# Substitutions in a minibinder against a DUF6228 family protein

The target is a DUF6228 family protein from Crossiella equi.

Target sequence: MTELTVRCTHAPRRHLTLSERELDDMTLRFCVDVRDDELDVHVHAVEFQPWDIDGLPGLVDGLLADFTGWTGERRWQGEHLDLAATFHSGGHIRLKWTVRPTPPYEDAWELSLFTWVEAGEGLRQLAGDVRAFFDRRR

Starting binder sequence: PPRVRVSRSAAGNPRLDVEAPDLEARLVATPDPRYPGDARVRVGNITYRVEPDPDGNPPSELLIYDGDELRERLTP

The predicted pose of the binder on its target:
């Protein structure tokens, strides 16, 4: 899969897209786009090293395994992308995405965004899509 | 509506801060010698872009467009 789109159930026009996927040797590169009402953000060249590629899929698979809920924040932090998840009443999961440059420098850019996904089918779809995007064999 | 502020960092580089409900972005026109990233933010009709120099010359610039029309070019 060369593109991953994460839509927000609480703000239907908001979505986060990972695109322009390039796997070179053992390094994964992609672009990040955020779209919302009257706001677009595009960031070029987010880069994952081999030791980070399985981290995000691993976090999301763990959330899916714990679909009845959890207390507090579940988090994975890579060098260039963070994901944090909190479980809310009614099976609503709030995701915080944070994107940083490679490598991070003093006075560097940063992008933070919240999206919502529902436990169950929504989370299952997200887990599948994340696994496909970060699959090192493709 | 998103709030947008243009300023300069302590090093004098053009800086853009964007704040909206559930979204925060900060872009700085700072050269990245290994991965000079480009980034853009569009708010309504105004586009803010940070691009590295295609000829490899630092510094990066903050470009401000109204629609397709370049209105400002900020350099370090």
């Amino acid at each position: 899969m060369t593109e991953l789109t994460v839509r927000c159930t609480h703000a239907p026009r908001r979505h986060l897209t990972l695109s322009e996927r390039e796997l070179d040797d053992m390094t994964l590169r992609f672009c990040v786009d955020v779209r919302d009402d009257e706001l677009d953000v595009h960031v070029h060249a987010v880069e994952f090293q081999p030791w980070d590629i399985d981290g995000l899929p691993g976090l999301v698979d763990g959330l899916l395994a714990d679909f009845t809920g959890w207390t507090g924040e579940r988090r994975w932090q890579g060098e260039h992308l963070d994901l944090a998840a909190t479980f809310h009443s009614g099976g609503h999961i709030r995701l915080k995405w944070t994107v940083r440059p490679t490598p991070p420098y003093e006075d560097a850019w940063e992008l933070s965004l919240f999206t919502w996904v529902e436990a169950g089918e929504g989370l299952r779809q997200l887990a599948g899509d994340v696994r496909a995007f970060f699959d090192r064999r493709r | 509506p998103p709030r947008v502020r243009v300023s300069r960092s302590a090093a004098g580089n053009p800086r853009l801060d964007v704040e909206a409900p559930d979204l925060e972005a900060r872009l700085v026109a700072t050269p990245d010698p290994r991965y000079p990233g480009d980034a853009r933010v569009r708010v309504g009709n105004i586009t803010y872009r940070v691009e590295p120099d295609p000829d490899g010359n630092p510094p990066s610039e903050l470009l401000i467009y109204d629609g397709d029309e370049l209105r400002e070019r900020l350099t370090p």

All structures and binding outcomes here are computed, not measured.

## A25W + A39F

Binder A25 lightly contacts target E110 and L111, and binder A39 grazes target H42. What happens when both strand residues become aromatic?

The modelled interaction stays about as strong, so the starting design remains the parent sequence. W25 meets target V41 and L111, and F39 meets target V43 and W109. Lost contacts with target R94, V34 and A108 may offset these gains.

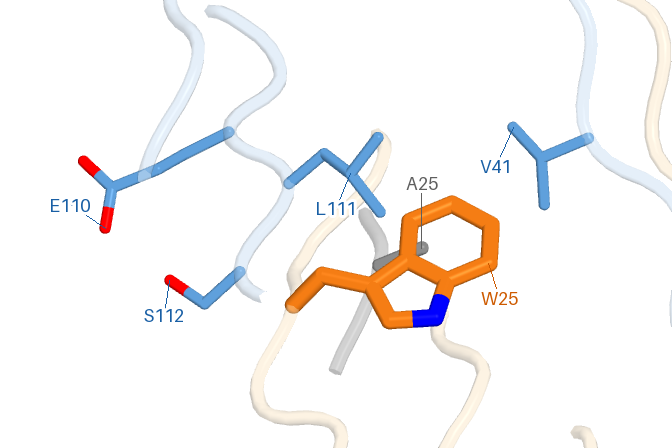
A25W beside target V41, E110, L111 and S112, with the old side chain gray, the new one orange and target residues blue. The close-ups each come from a single predicted structure, whose polar contacts are dashed; the text counts only contacts that most of the models share.

## R26L

Binder R26 hydrogen-bonds from its strand to the backbones of target A108 and E110. How does leucine compare?

The substitution is predicted to be harmless, but is not kept. The A108 bond disappears, suggesting it is dispensable, while the backbone pairing with E110 survives.

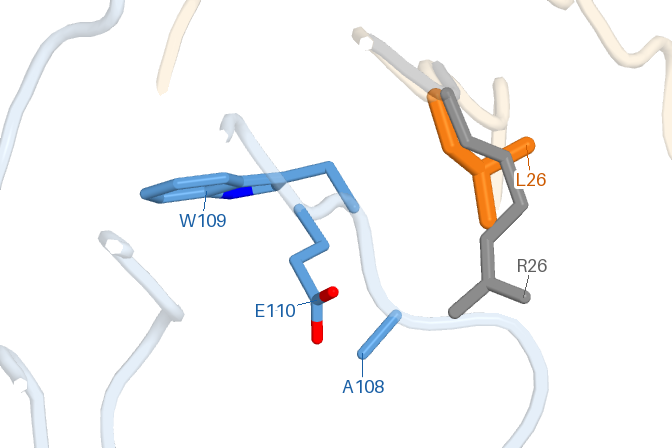
R26L with target A108, W109 and E110.

## R15K + L27R

On the binder's strands, R15 has no lasting target contact and L27 brushes target W109. What do lysine and arginine do here?

This candidate underperforms in silico and is dropped. R27 lies against target W109, but contacts with target D107, V34 and A108 vanish. A charge may sit poorly at position 27, though neither substitution is tested alone.

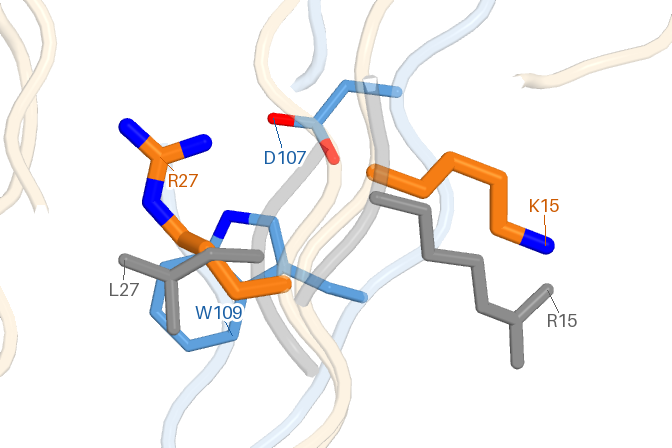
R15K + L27R with target D107 and W109.

## A25H + R26K

Binder A25 skims target E110 and L111, while its neighbor R26 bonds to target A108 and E110. How do histidine and lysine fare?

The modelled interaction gets weaker, and the parent sequence stands. H25 contacts target L111 and K26 keeps only the E110 backbone bond, while binder L23 loses target V34. Since R26L gives up the A108 bond without penalty, the polar histidine is the likelier cause.

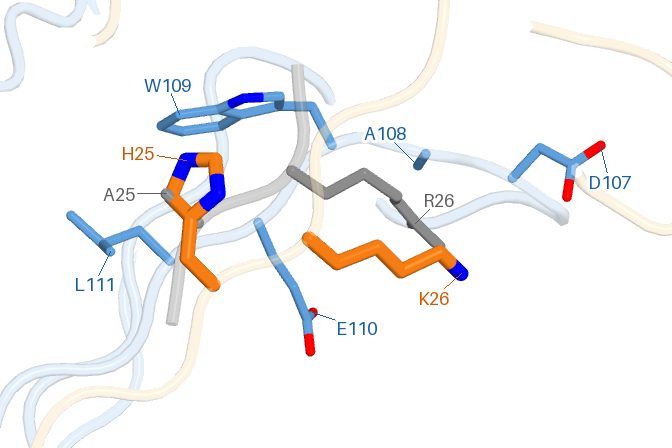
A25H + R26K with target residues D107 through L111.

## N13Y + A25K

Binder strand residue N13 just reaches target D107, and A25 sits at the edge of target E110 and L111. What follows from tyrosine and lysine?

The result is a poorer predicted binder and is discarded. Y13 finds no stable partner. K25 forms a salt bridge with target E110, but binder D22 loses its bonds to target R94 and F114, and binder S9 loses target D107. The new charge pairing apparently cannot repay the disruption.

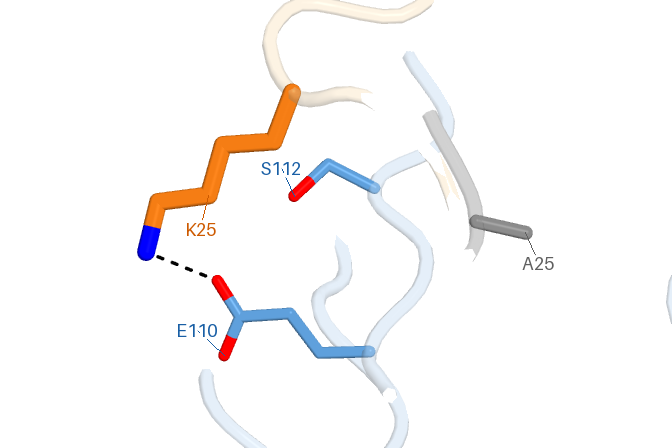
A25K with target E110 and S112, the old binder overlaid on the new pose.

## A25R + R42N

Binder A25 has slight contact with target E110 and L111, and strand residue R42 holds target D40 by a backbone bond and a salt bridge. How does changing both play out?

The pair is predicted to be harmful and is left behind. R25 only grazes target S112, and N42 keeps the backbone bond without the salt bridge. Contacts with target V34 and A108 also go. Arginine, like histidine and lysine, may be too polar for position 25.

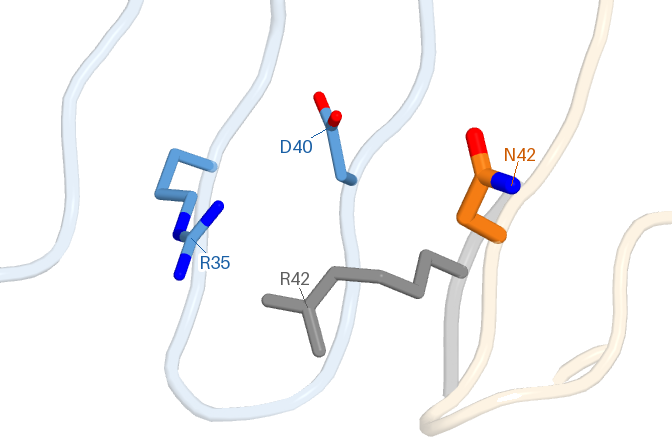
R42N with target R35 and D40.

## L27Y + A39S

Binder L27 and A39 make glancing contact with target W109 and H42, respectively. Do tyrosine and serine change the prediction?

This candidate performs about like the parent sequence in silico and is not adopted. Y27 rests against target W109. S39 bonds to the backbone of target H44 while binder D38 loses its own bond there, possibly an even trade.

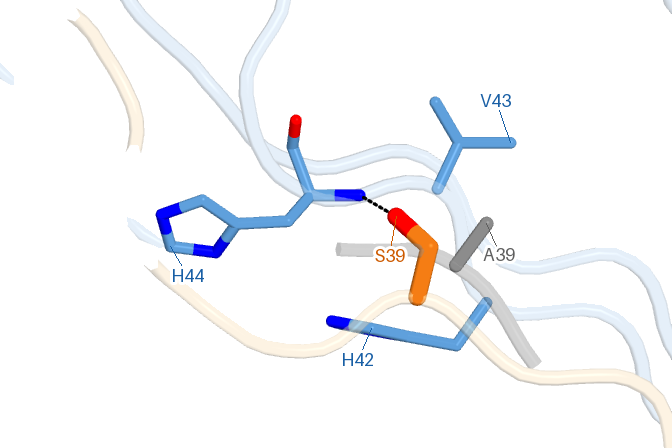
A39S with target H42, V43 and H44.

## P21D + A25L

Binder loop residue P21 makes no consistent contact, and A25 only skims target E110 and L111. What is the effect of aspartate and leucine?

The modelled interaction gets stronger, and this becomes the parent sequence. D21 has no regular partner either, but L25 nestles against target V41 and L111. Leucine probably fills this hydrophobic patch without tryptophan's bulk, although a contribution from P21D cannot be excluded.

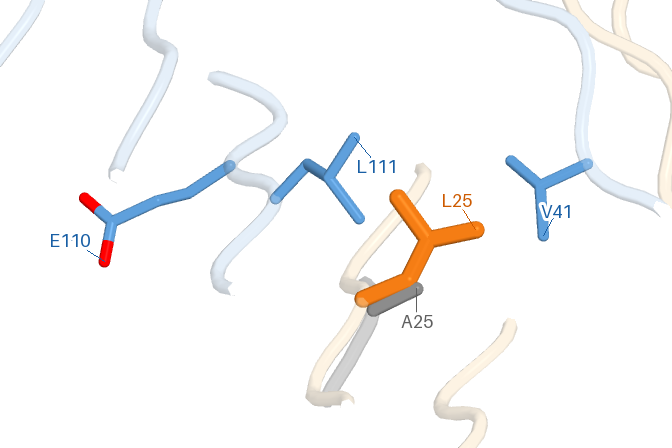
A25L with target V41, E110 and L111.

## S9D + V41F

On the binder's strands, S9 hydrogen-bonds to target D107 and V41 leans on the target's own V41. How do aspartate and phenylalanine compare?

This candidate is a far poorer predicted binder and is dropped. F41 reaches target L39 and V41, but binder L23 loses target V34, and hydrogen bonds to target D107 and A108 break. Repulsion between D9 and target D107, crowding by the ring, or both could be responsible.

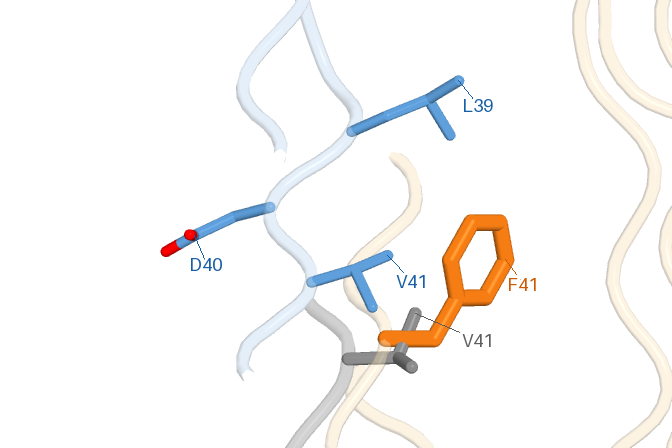
Binder V41F with target L39, D40 and V41.

## D22G + E24R

Binder loop residue D22 forms salt bridges with target R14 and R94 and a backbone bond with target F114. Strand residue E24 pairs with the backbone of target S112. What happens when both acids are replaced?

The candidate outperforms the parent sequence in silico and replaces it. Both backbone pairings persist, and although the salt bridges go, the backbones of binder D21 and G22 now bond to target R14. Glycine's flexibility may let the loop settle against that arginine.

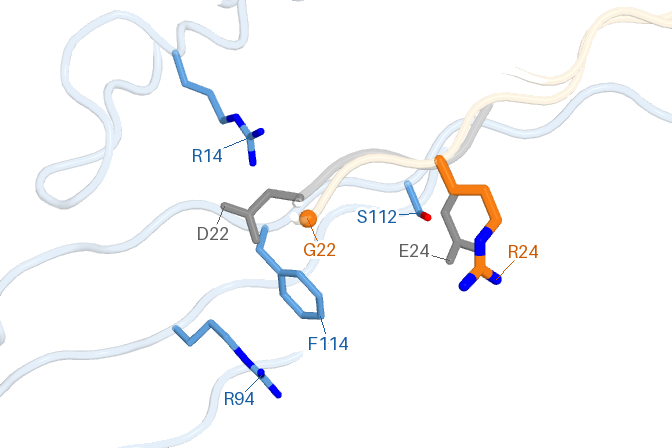
D22G + E24R with target R14, R94, S112 and F114.

## R42K

Binder R42 lies against target D40, making a salt bridge and a backbone bond. What does lysine do instead?

The modelled interaction is essentially unchanged, and R42 stays. K42 retains only the backbone bond, so the salt bridge seems unnecessary. This also points toward A25R as the trouble in A25R + R42N.

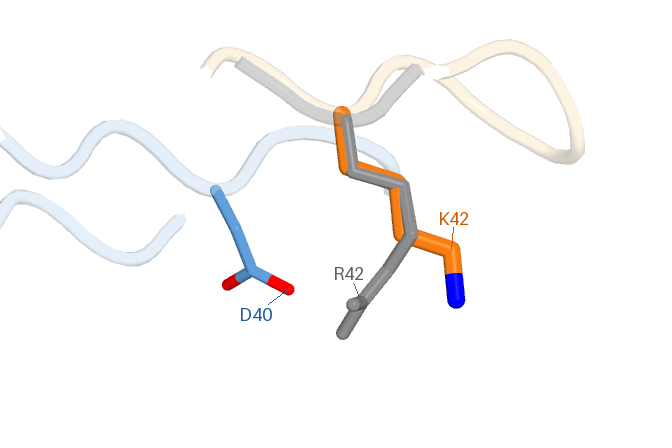
R42K with target D40.

## R26T

Binder R26 still bonds to the backbones of target A108 and E110. How does threonine, common in strands, fare?

It gives a comparable predicted binder and is not carried forward. Like leucine, it keeps just the E110 pairing, which needs no particular side chain.

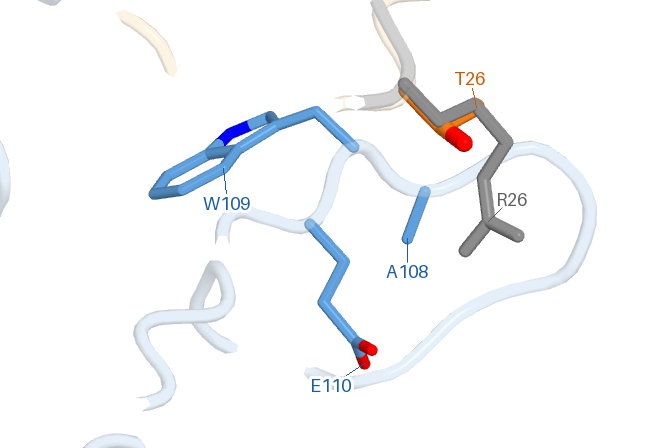
R26T with target A108, W109 and E110.

## Y35F

In the current parent sequence, loop residue Y35 only brushes target Y105. Does removing its hydroxyl matter?

The substitution is predicted to be harmless, with no clear gain, so Y35 remains. F35 contacts target W109, and binder D32 meets target Y105. The loop seems to accommodate either ring.

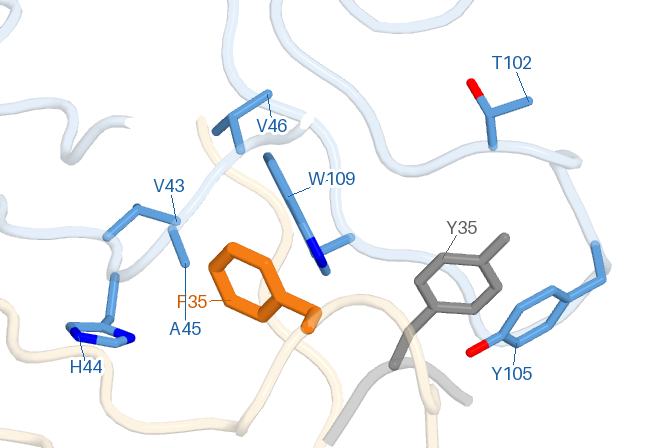
Y35F with target residues including V43, T102, Y105 and W109.

## D21G

Binder D21 bonds through its backbone to target R14. What does a second glycine do in this loop?

The candidate roughly ties in silico, and D21 is retained. G21 merely grazes target R14, and binder G22 loses its bond there too. Those bonds therefore may not explain the earlier gain from D22G + E24R.

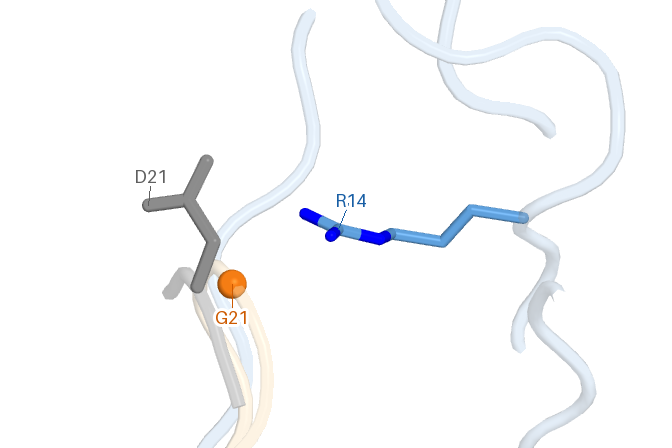
D21G with target R14.

## G37L

Binder loop residue G37 has no persistent target contact. What comes of giving it a leucine side chain?

The substitution is predicted to be helpful and joins the parent sequence. L37 sits against target W109, and binder Y35 regains contact with target Y105. Covering the tryptophan's broad nonpolar surface is the likely benefit.

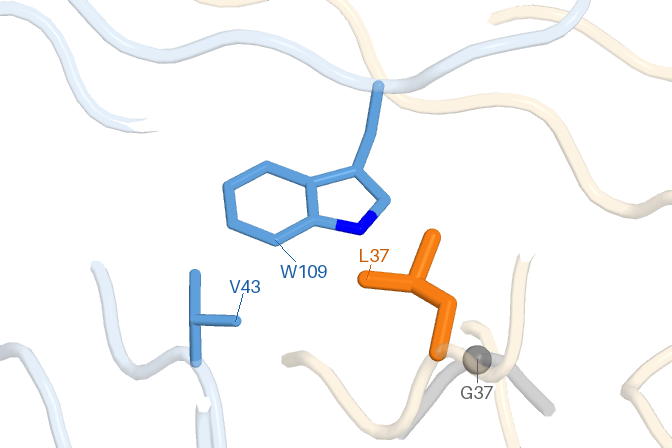
G37L with target V43 and W109.

## R24E + D38F

Binder R24 pairs with the backbone of target S112, while loop residue D38 rests against target H44 and bonds to its backbone. How do glutamate and phenylalanine fare?

The modelled interaction holds about level, and neither substitution is kept. Both positions preserve their contacts, suggesting that their backbones matter most. Tolerance of E24 also hints that D22G drives the gain from D22G + E24R.

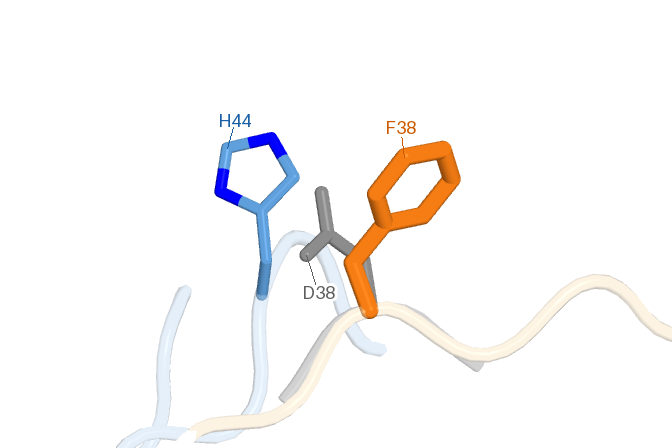
D38F with target H44.

## P21D + D22G + E24R + A25L + G37L

The best design overall carries these substitutions. It is a far better predicted binder than the start, with a confidently modelled interface.

Final binder sequence: PPRVRVSRSAAGNPRLDVEADGLRLRLVATPDPRYPLDARVRVGNITYRVEPDPDGNPPSELLIYDGDELRERLTP

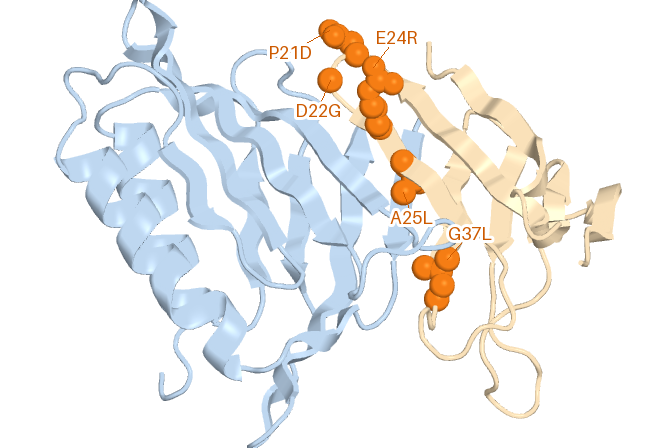
The final complex, with the target pale blue, the binder pale orange and side chains that differ from the start as orange spheres.

## What this target wants from a binder

The predictions favor backbone pairing along two target segments: binder positions 22, 24 and 26 with target F114, S112 and E110, and binder positions 38, 40, 42 and 44 with target H44, H42, D40 and E38. Side chains at binder positions 24, 26, 38 and 42 show room for variation.

They also favor moderately sized hydrophobic side chains: binder L23 against target V34, L39 and L113, binder L25 against target V41 and L111, binder V41 against target V41, and binder L37 against target W109. Glycine appears to suit binder position 22, and either tyrosine or phenylalanine serves at 35.

The predictions discourage polar or charged residues at binder position 25, arginine at 27, and aspartate at 9 together with phenylalanine at 41, though each warning comes from paired substitutions. Overall, they favor filling nonpolar patches while preserving strand pairing over collecting salt bridges.